Researcher: The target is a winged helix-turn-helix domain-containing protein from Holdemanella, possibly just one domain of it: MLKENIVDDSYLQFQDILLNKKEETLSCKNIKYQLSKYECSILSLLIRSELNTVPIWLVIEKVWQNMVDVDVKTVSLYISYVNRKLKALDSKAYIKFDEENIELCVNI

The starting design is an 83-residue minibinder: MTLRERLEKLSVEQLIKLIKIMEGYIEDPENMGGEKAIEKGNYSRENLIIELENISEYIEAQGEYSAEEVEEIFAEAIEELLQ

Computed backbone of the complex, before any changes:
């Protein structure tokens, strides 16, 4: 039982999506898509962050450990990848690029 | 004809083959989800098409090829698979 409580930290939910951090999969409506490690890390960071918003400099620090060749263009590329998967899953969720931040949002 | 329209002509087996071909244009293909999805069996036909659309965008972002060149590379590879 106690180890199973720790495993609860493997799943993150936001609206109609479920992120499995261990498998690195994104699920919605009984459909499951594999994620790259960077896509998974970005979603995990967003879901756990206050107001589901993260400044881009923190994304680069947390997801890429400030790797030299990683910049805003890199982040926007992986946001595009995640959004394409969210759209294909017909999720309400999407990630917005807002000046210096990214935000996990909901379409009404 | 869009990339999506071309990809929709391919079988699952052909989409897997195309992912492997197009990974040859990527410096670190393991940073994309396509190979992992294939290895783990976590894919559908739509997943593979999505991964290929992401690969196309990645190749363009690397800066070695223009958008038009990436389109030509995909079109040629797809025609070869359909022969």
């Amino acid at each position: 039982m106690l180890k199973e409580n720790i495993v609860d930290d493997s799943y993150l939910q936001f609206q109609d999506i479920l992120l499995n951090k261990k498998e690195e999969t994104l699920s919605c409506k009984n459909i499951k898509y594999q994620l790259s490690k960077y896509e998974c890390s970005i979603l995990s960071l967003l879901i756990r962050s206050e107001l589901n918003t993260v400044p881009i400099w923190l994304v680069i620090e947390k997801v890429w450990q400030n790797m030299v060749d990683v910049d805003v263009k890199t982040v926007s590329l992986y946001i595009s990848y995640v959004n394409r998967k969210l759209k294909a899953l017909d999720s309400k969720a999407y990630i917005k690029f807002d000046e210096e931040n990214i935000e996990l949002c909901v379409n009404i | 004809m869009t990339l999506r329209e071309r990809l929709e002509k391919l079988s699952v087996e052909q989409l897997i083959k195309l992912i492997k071909i197009m990974e040859g244009y990527i410096e670190d293909p393991e940073n994309m989800g396509g190979e992992k999805a294939i290895e783990k069996g976590n894919y559908s036909r739509e997943n593979l098409i999505i991964e290929l659309e992401n690969i196309s965008e990645y190749i363009e972002a690397q800066g070695e090829y223009s958008a038009e060149e990436v389109e030509e590379i995909f079109a040629e590879a797809i025609e070869e698979l359909l022969q």

How does it sit?

Modeller: All structures here, and every gain, loss or tie, are computed estimates rather than measurements. The binder's fourth helix lies against target helix residues L77, Y81, R84, K85 and A88. Its third helix and flanking loops reach target strand residues E24 and Q34, along with Y38 and Y78.

Researcher: Classify the binder mutant N31→L, K36→L, E51→N by its effect on affinity.

Modeller: Strongly affinity-reducing, by prediction. L31 keeps the old contacts, but L36 and N51 give up salt bridges to target E24 and K85. Either loss could contribute.

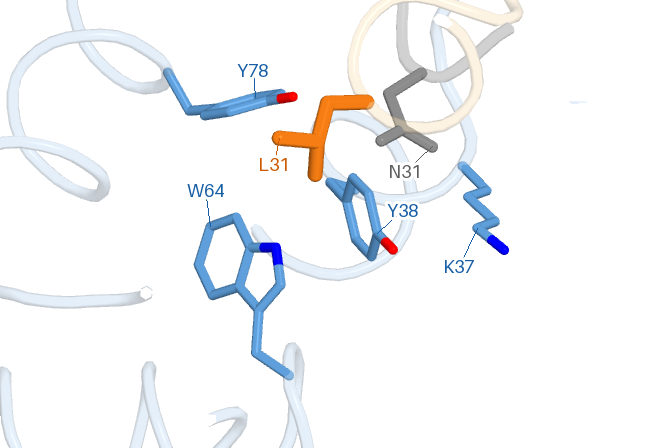
N31→L near target Y38 and Y78, with the old side chain gray, the new one orange and target residues blue. Only one of the repeated predictions is pictured each time, with dashes for its possible hydrogen bonds; the discussion ignores those that don't recur across predictions.

Researcher: Would one anticipate K36→L, K40→R, A61→F to bind less well than the current lead?

Modeller: Yes, much weaker binding is anticipated. L36 loses hold, though R40 takes over its links to target E24 and the L35 backbone. F61 spreads onto target K73 and T74, while binder M32 leaves target Y81. No single culprit emerges.

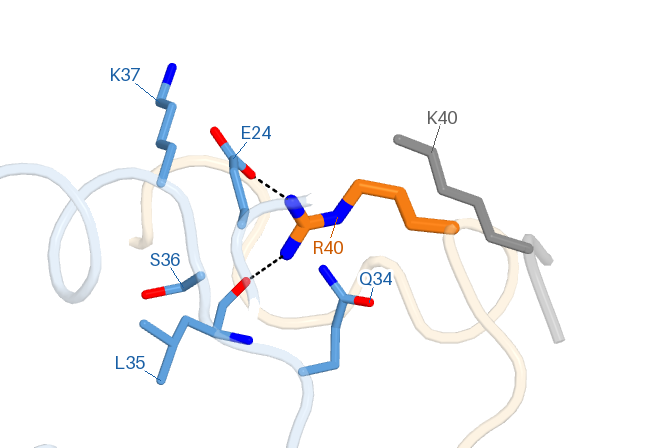
K40→R near target E24 and L35, with the old binder overlaid on the new pose.

Researcher: How does E51→P affect recognition?

Modeller: Predicted recognition suffers badly, and no reliable pose emerges. Proline cannot pair with target K85 and probably disrupts the fourth helix too.

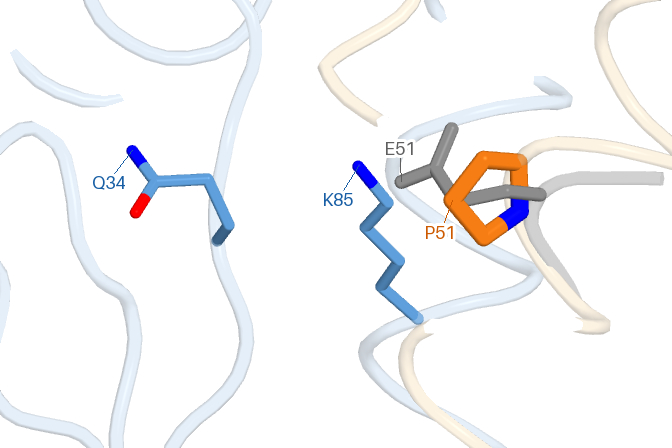
E51→P near target Q34 and K85.

Researcher: Classify E51→M.

Modeller: Strongly affinity-reducing in the model. Methionine rests against target Q34 but forfeits the K85 salt bridge. Since it suits helices, the missing charge is the likelier cause.

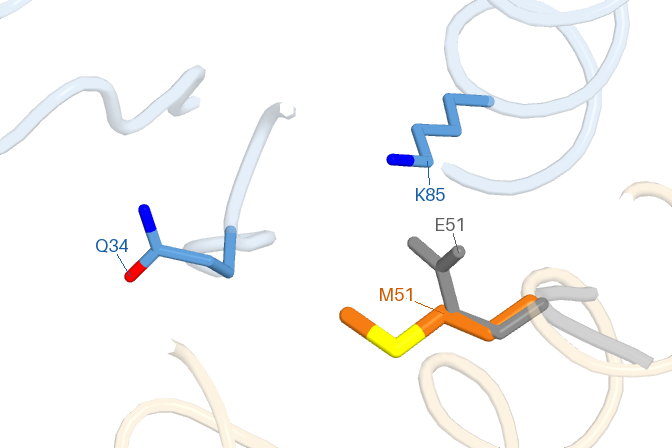
E51→M near target Q34 and K85.

Researcher: Should M32→N, K36→S, N47→Y, N54→F bind less well than the current lead?

Modeller: Yes, far weaker binding is expected. The original residues touched target Y81, E24, Y33 and R84, among others. The mutant has no trustworthy pose, so contacts cannot apportion blame.

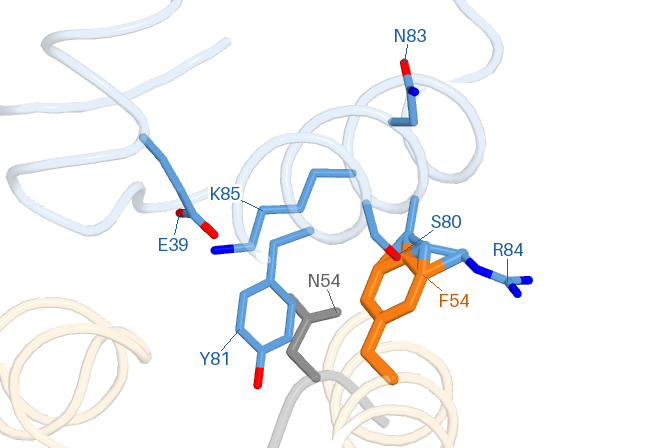
N54→F near target Y81 and R84.

Researcher: What do G33→A, K36→A, E51→Q, Y58→L do to recognition?

Modeller: It is predicted to suffer greatly. A33 touches target S36, and L58 still meets target Y81. However, A36 retains only packing against target Q34, and Q51 reduces the salt bridge with target K85 to a hydrogen bond, again suggesting that charge matters there.

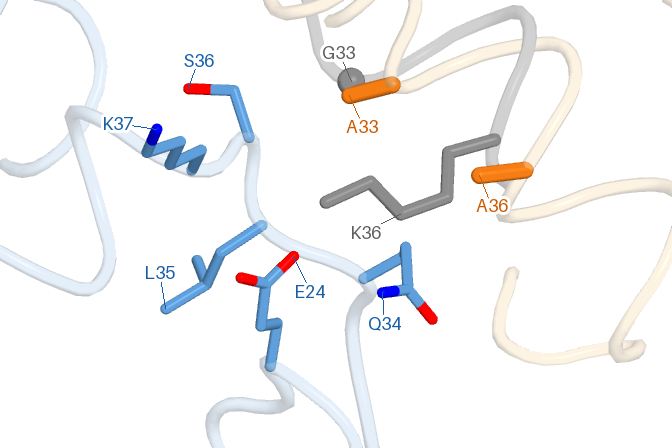
K36→A and G33→A near target E24, Q34 and S36.

Researcher: How would you classify Y58→F?

Modeller: Affinity-enhancing, as modelled, so it becomes the current lead. Without the hydroxyl, the ring still lies against target Y81, and a backbone hydrogen bond with that residue appears. Binder E30 also pairs with target K37. A subtle reseating may explain the gain.

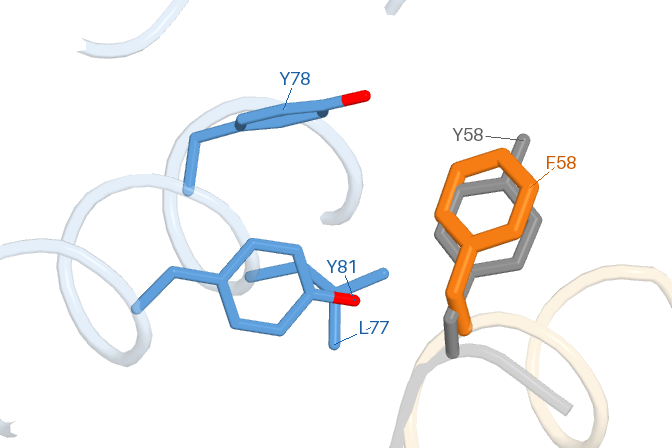
Y58→F near target L77, Y78 and Y81.

Researcher: Would K36→N bind less well than the current lead?

Modeller: Yes, much weaker binding is predicted. Short, neutral asparagine loses lysine's salt bridge to target E24, its packing on Q34 and its hydrogen bond to the L35 backbone. The pose shifts, plausibly because that attachment is gone.

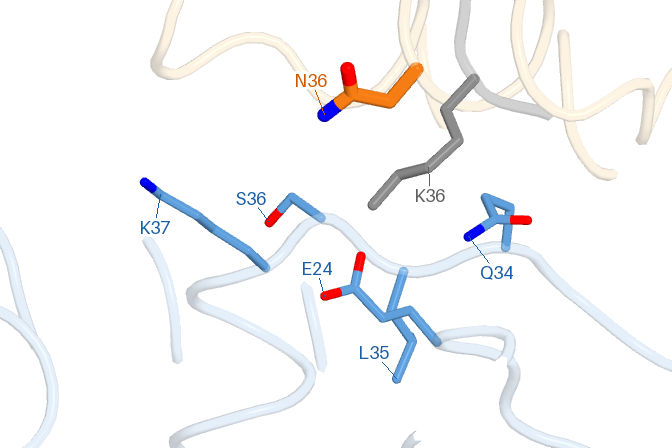
K36→N near target E24, Q34 and L35.

Researcher: What happens to recognition with K36→A, N47→Y, E57→D?

Modeller: Predicted recognition improves, and this becomes the current lead. A36 drops the salt bridge but, unlike leucine or asparagine, stays against target Q34. Y47 covers target Y33 and now Q34, while the shorter D57 keeps only its salt bridge to target R84. The broader tyrosine contact may compensate, though no replacement is isolated.

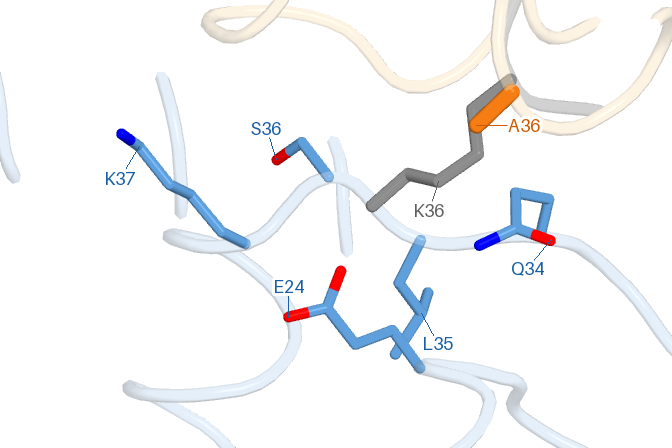
K36→A near target E24 and Q34.

Researcher: Classify S44→I, E53→D, N54→F.

Modeller: Strongly affinity-reducing by prediction, with no dependable pose. S44 only grazed target Y33, whereas E53 and N54 both held target R84. Shortening one and making the other bulky and nonpolar may undo that grip.

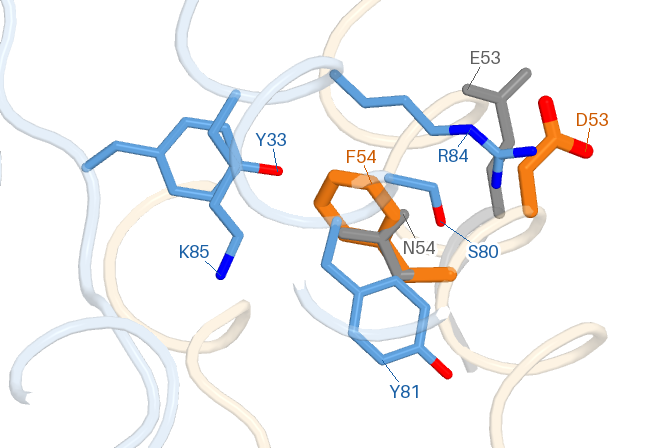
N54→F and E53→D near target Y81 and R84.

Researcher: Would you anticipate weaker binding from N42→D, E46→D, N54→K, A61→F?

Modeller: Yes, far weaker binding is anticipated. D42 loses the hydrogen bond to target Q34, D46 stays marginal, and F61 again reaches target K73 and T74. K54 pairs with target E39, but abandons R84 and sits near the like-charged K85, which may cost more than it gains.

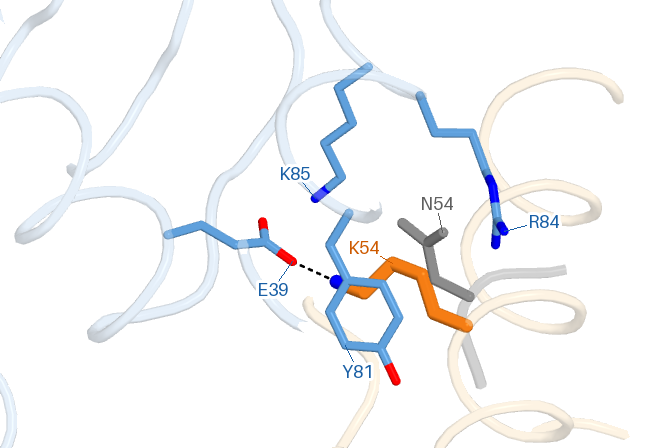
N54→K near target E39, R84 and K85.

Researcher: How does recognition fare with G24→E, R45→K, N54→A, F58→Y?

Modeller: It suffers in the prediction. Binder positions 24 and 45 have no lasting target contact before or after. A54 stays on target Y81 but cannot offer R84 a side-chain hydrogen bond, and Y58 undoes the earlier favorable replacement. Both plausibly contribute.

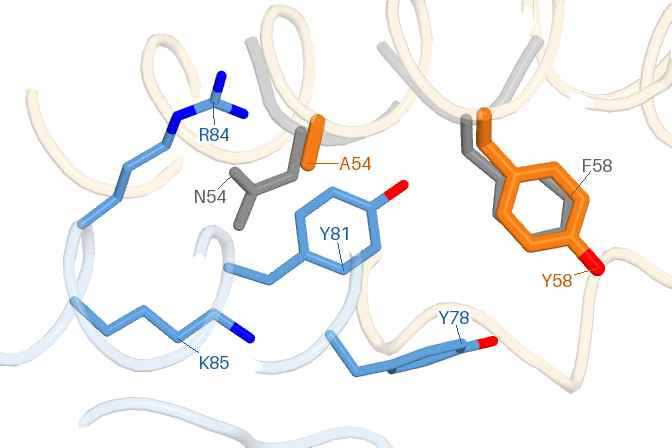
N54→A and F58→Y near target Y81 and R84.

Researcher: Classify M32→L, A36→K, K40→R, I50→V.

Modeller: Affinity-enhancing, as computed, making it the current lead. K36 recovers its links to target E24 and the L35 backbone. L32 still meets target Y81, R40 still bonds to the target's E23 backbone, and the smaller V50 keeps target R84 and K85 but releases A88. The restored lysine is a plausible, unproven source of the gain.

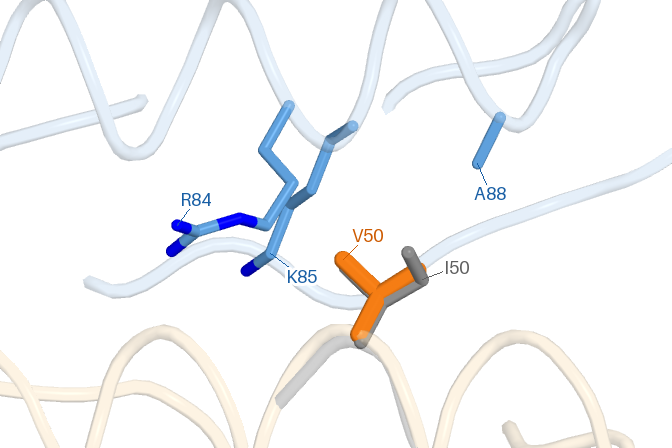
I50→V near target R84, K85 and A88.

Researcher: Should N31→L, E53→Q, N54→K bind less well than the current lead?

Modeller: Yes, much weaker binding is expected. L31 trades a backbone hydrogen bond with target Y78 for packing on Y38 and Y78. Q53 keeps a hydrogen bond to target R84 but no salt bridge, and K54 again leaves R84 for E39, close to K85. Making the binder more positive beside these basic residues probably hurts.

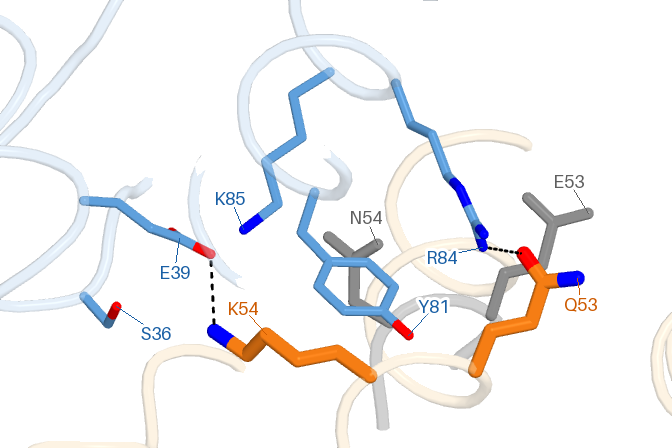
N54→K and E53→Q near target E39, R84 and K85.

Researcher: What is the effect of E46→K, N54→K, A61→G on recognition?

Modeller: Predicted recognition falls sharply. K46 settles against target A88, and G61 loses a faint touch on target L77 and may loosen the helix. K54 repeats its pairing with target E39 near K85, making it a recurring suspect, although it always comes with other replacements.

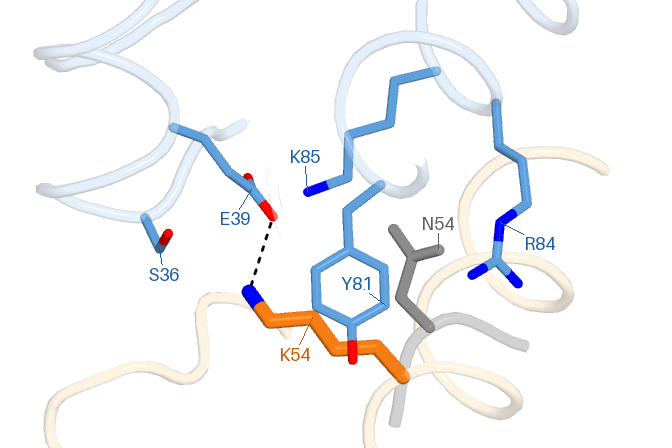
N54→K near target E39, Y81 and K85.

Researcher: Classify G33→A.

Modeller: Neutral in the prediction, so the current lead stays. The added methyl rests on target Q34, L35 and S36, which glycine only brushed, and binder N42 gains strand contacts. These additions bring no evident benefit, and the contacts don't reveal why.

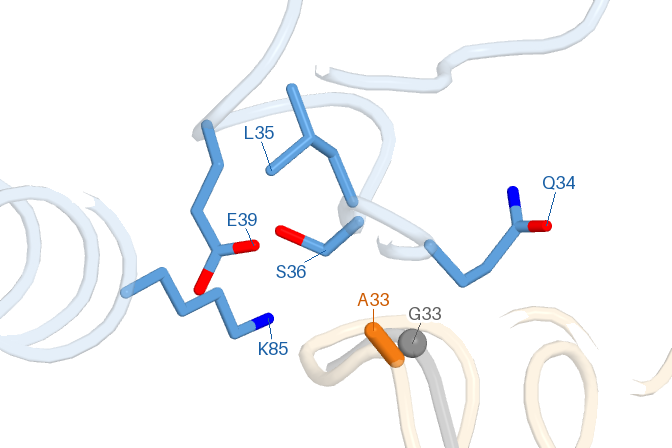
G33→A near target Q34, L35 and S36.

Researcher: Which design is best overall?

Modeller: The one carrying M32→L, K40→R, N47→Y, I50→V, E57→D and Y58→F, with K36 restored. It has a confidently modelled interface and is predicted to bind far better than the starting design: MTLRERLEKLSVEQLIKLIKIMEGYIEDPENLGGEKAIERGNYSREYLIVELENISDFIEAQGEYSAEEVEEIFAEAIEELLQ

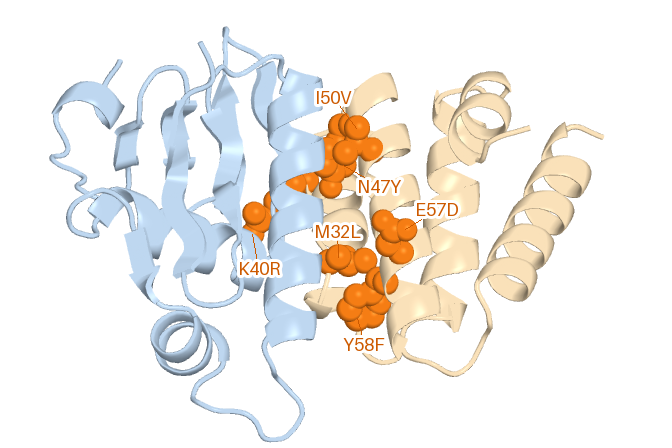
The final complex, with the target pale blue, the binder pale orange and side chains that differ from the start as orange spheres.

Researcher: What does this target want from a binder?

Modeller: The predictions favor acidic side chains facing target R84 and K85: glutamate at binder position 51 most clearly, supported by E53 and D57. Between them, binder N54 offers a compact, neutral hydrogen-bonding group. Target Y81 takes nonpolar packing from binder L32 and F58, with phenylalanine preferred over tyrosine at 58.

Along the target's strands, they favor binder K36 reaching target E24, although alanine is tolerated in one combination. Binder Y47 over target Y33 and Q34 also fits, with only shared credit.

They argue against proline or loss of charge at binder position 51 and asparagine at 36. Less certainly, because these came in combinations, they also disfavor leucine at 36 and lysine, phenylalanine or alanine at 54.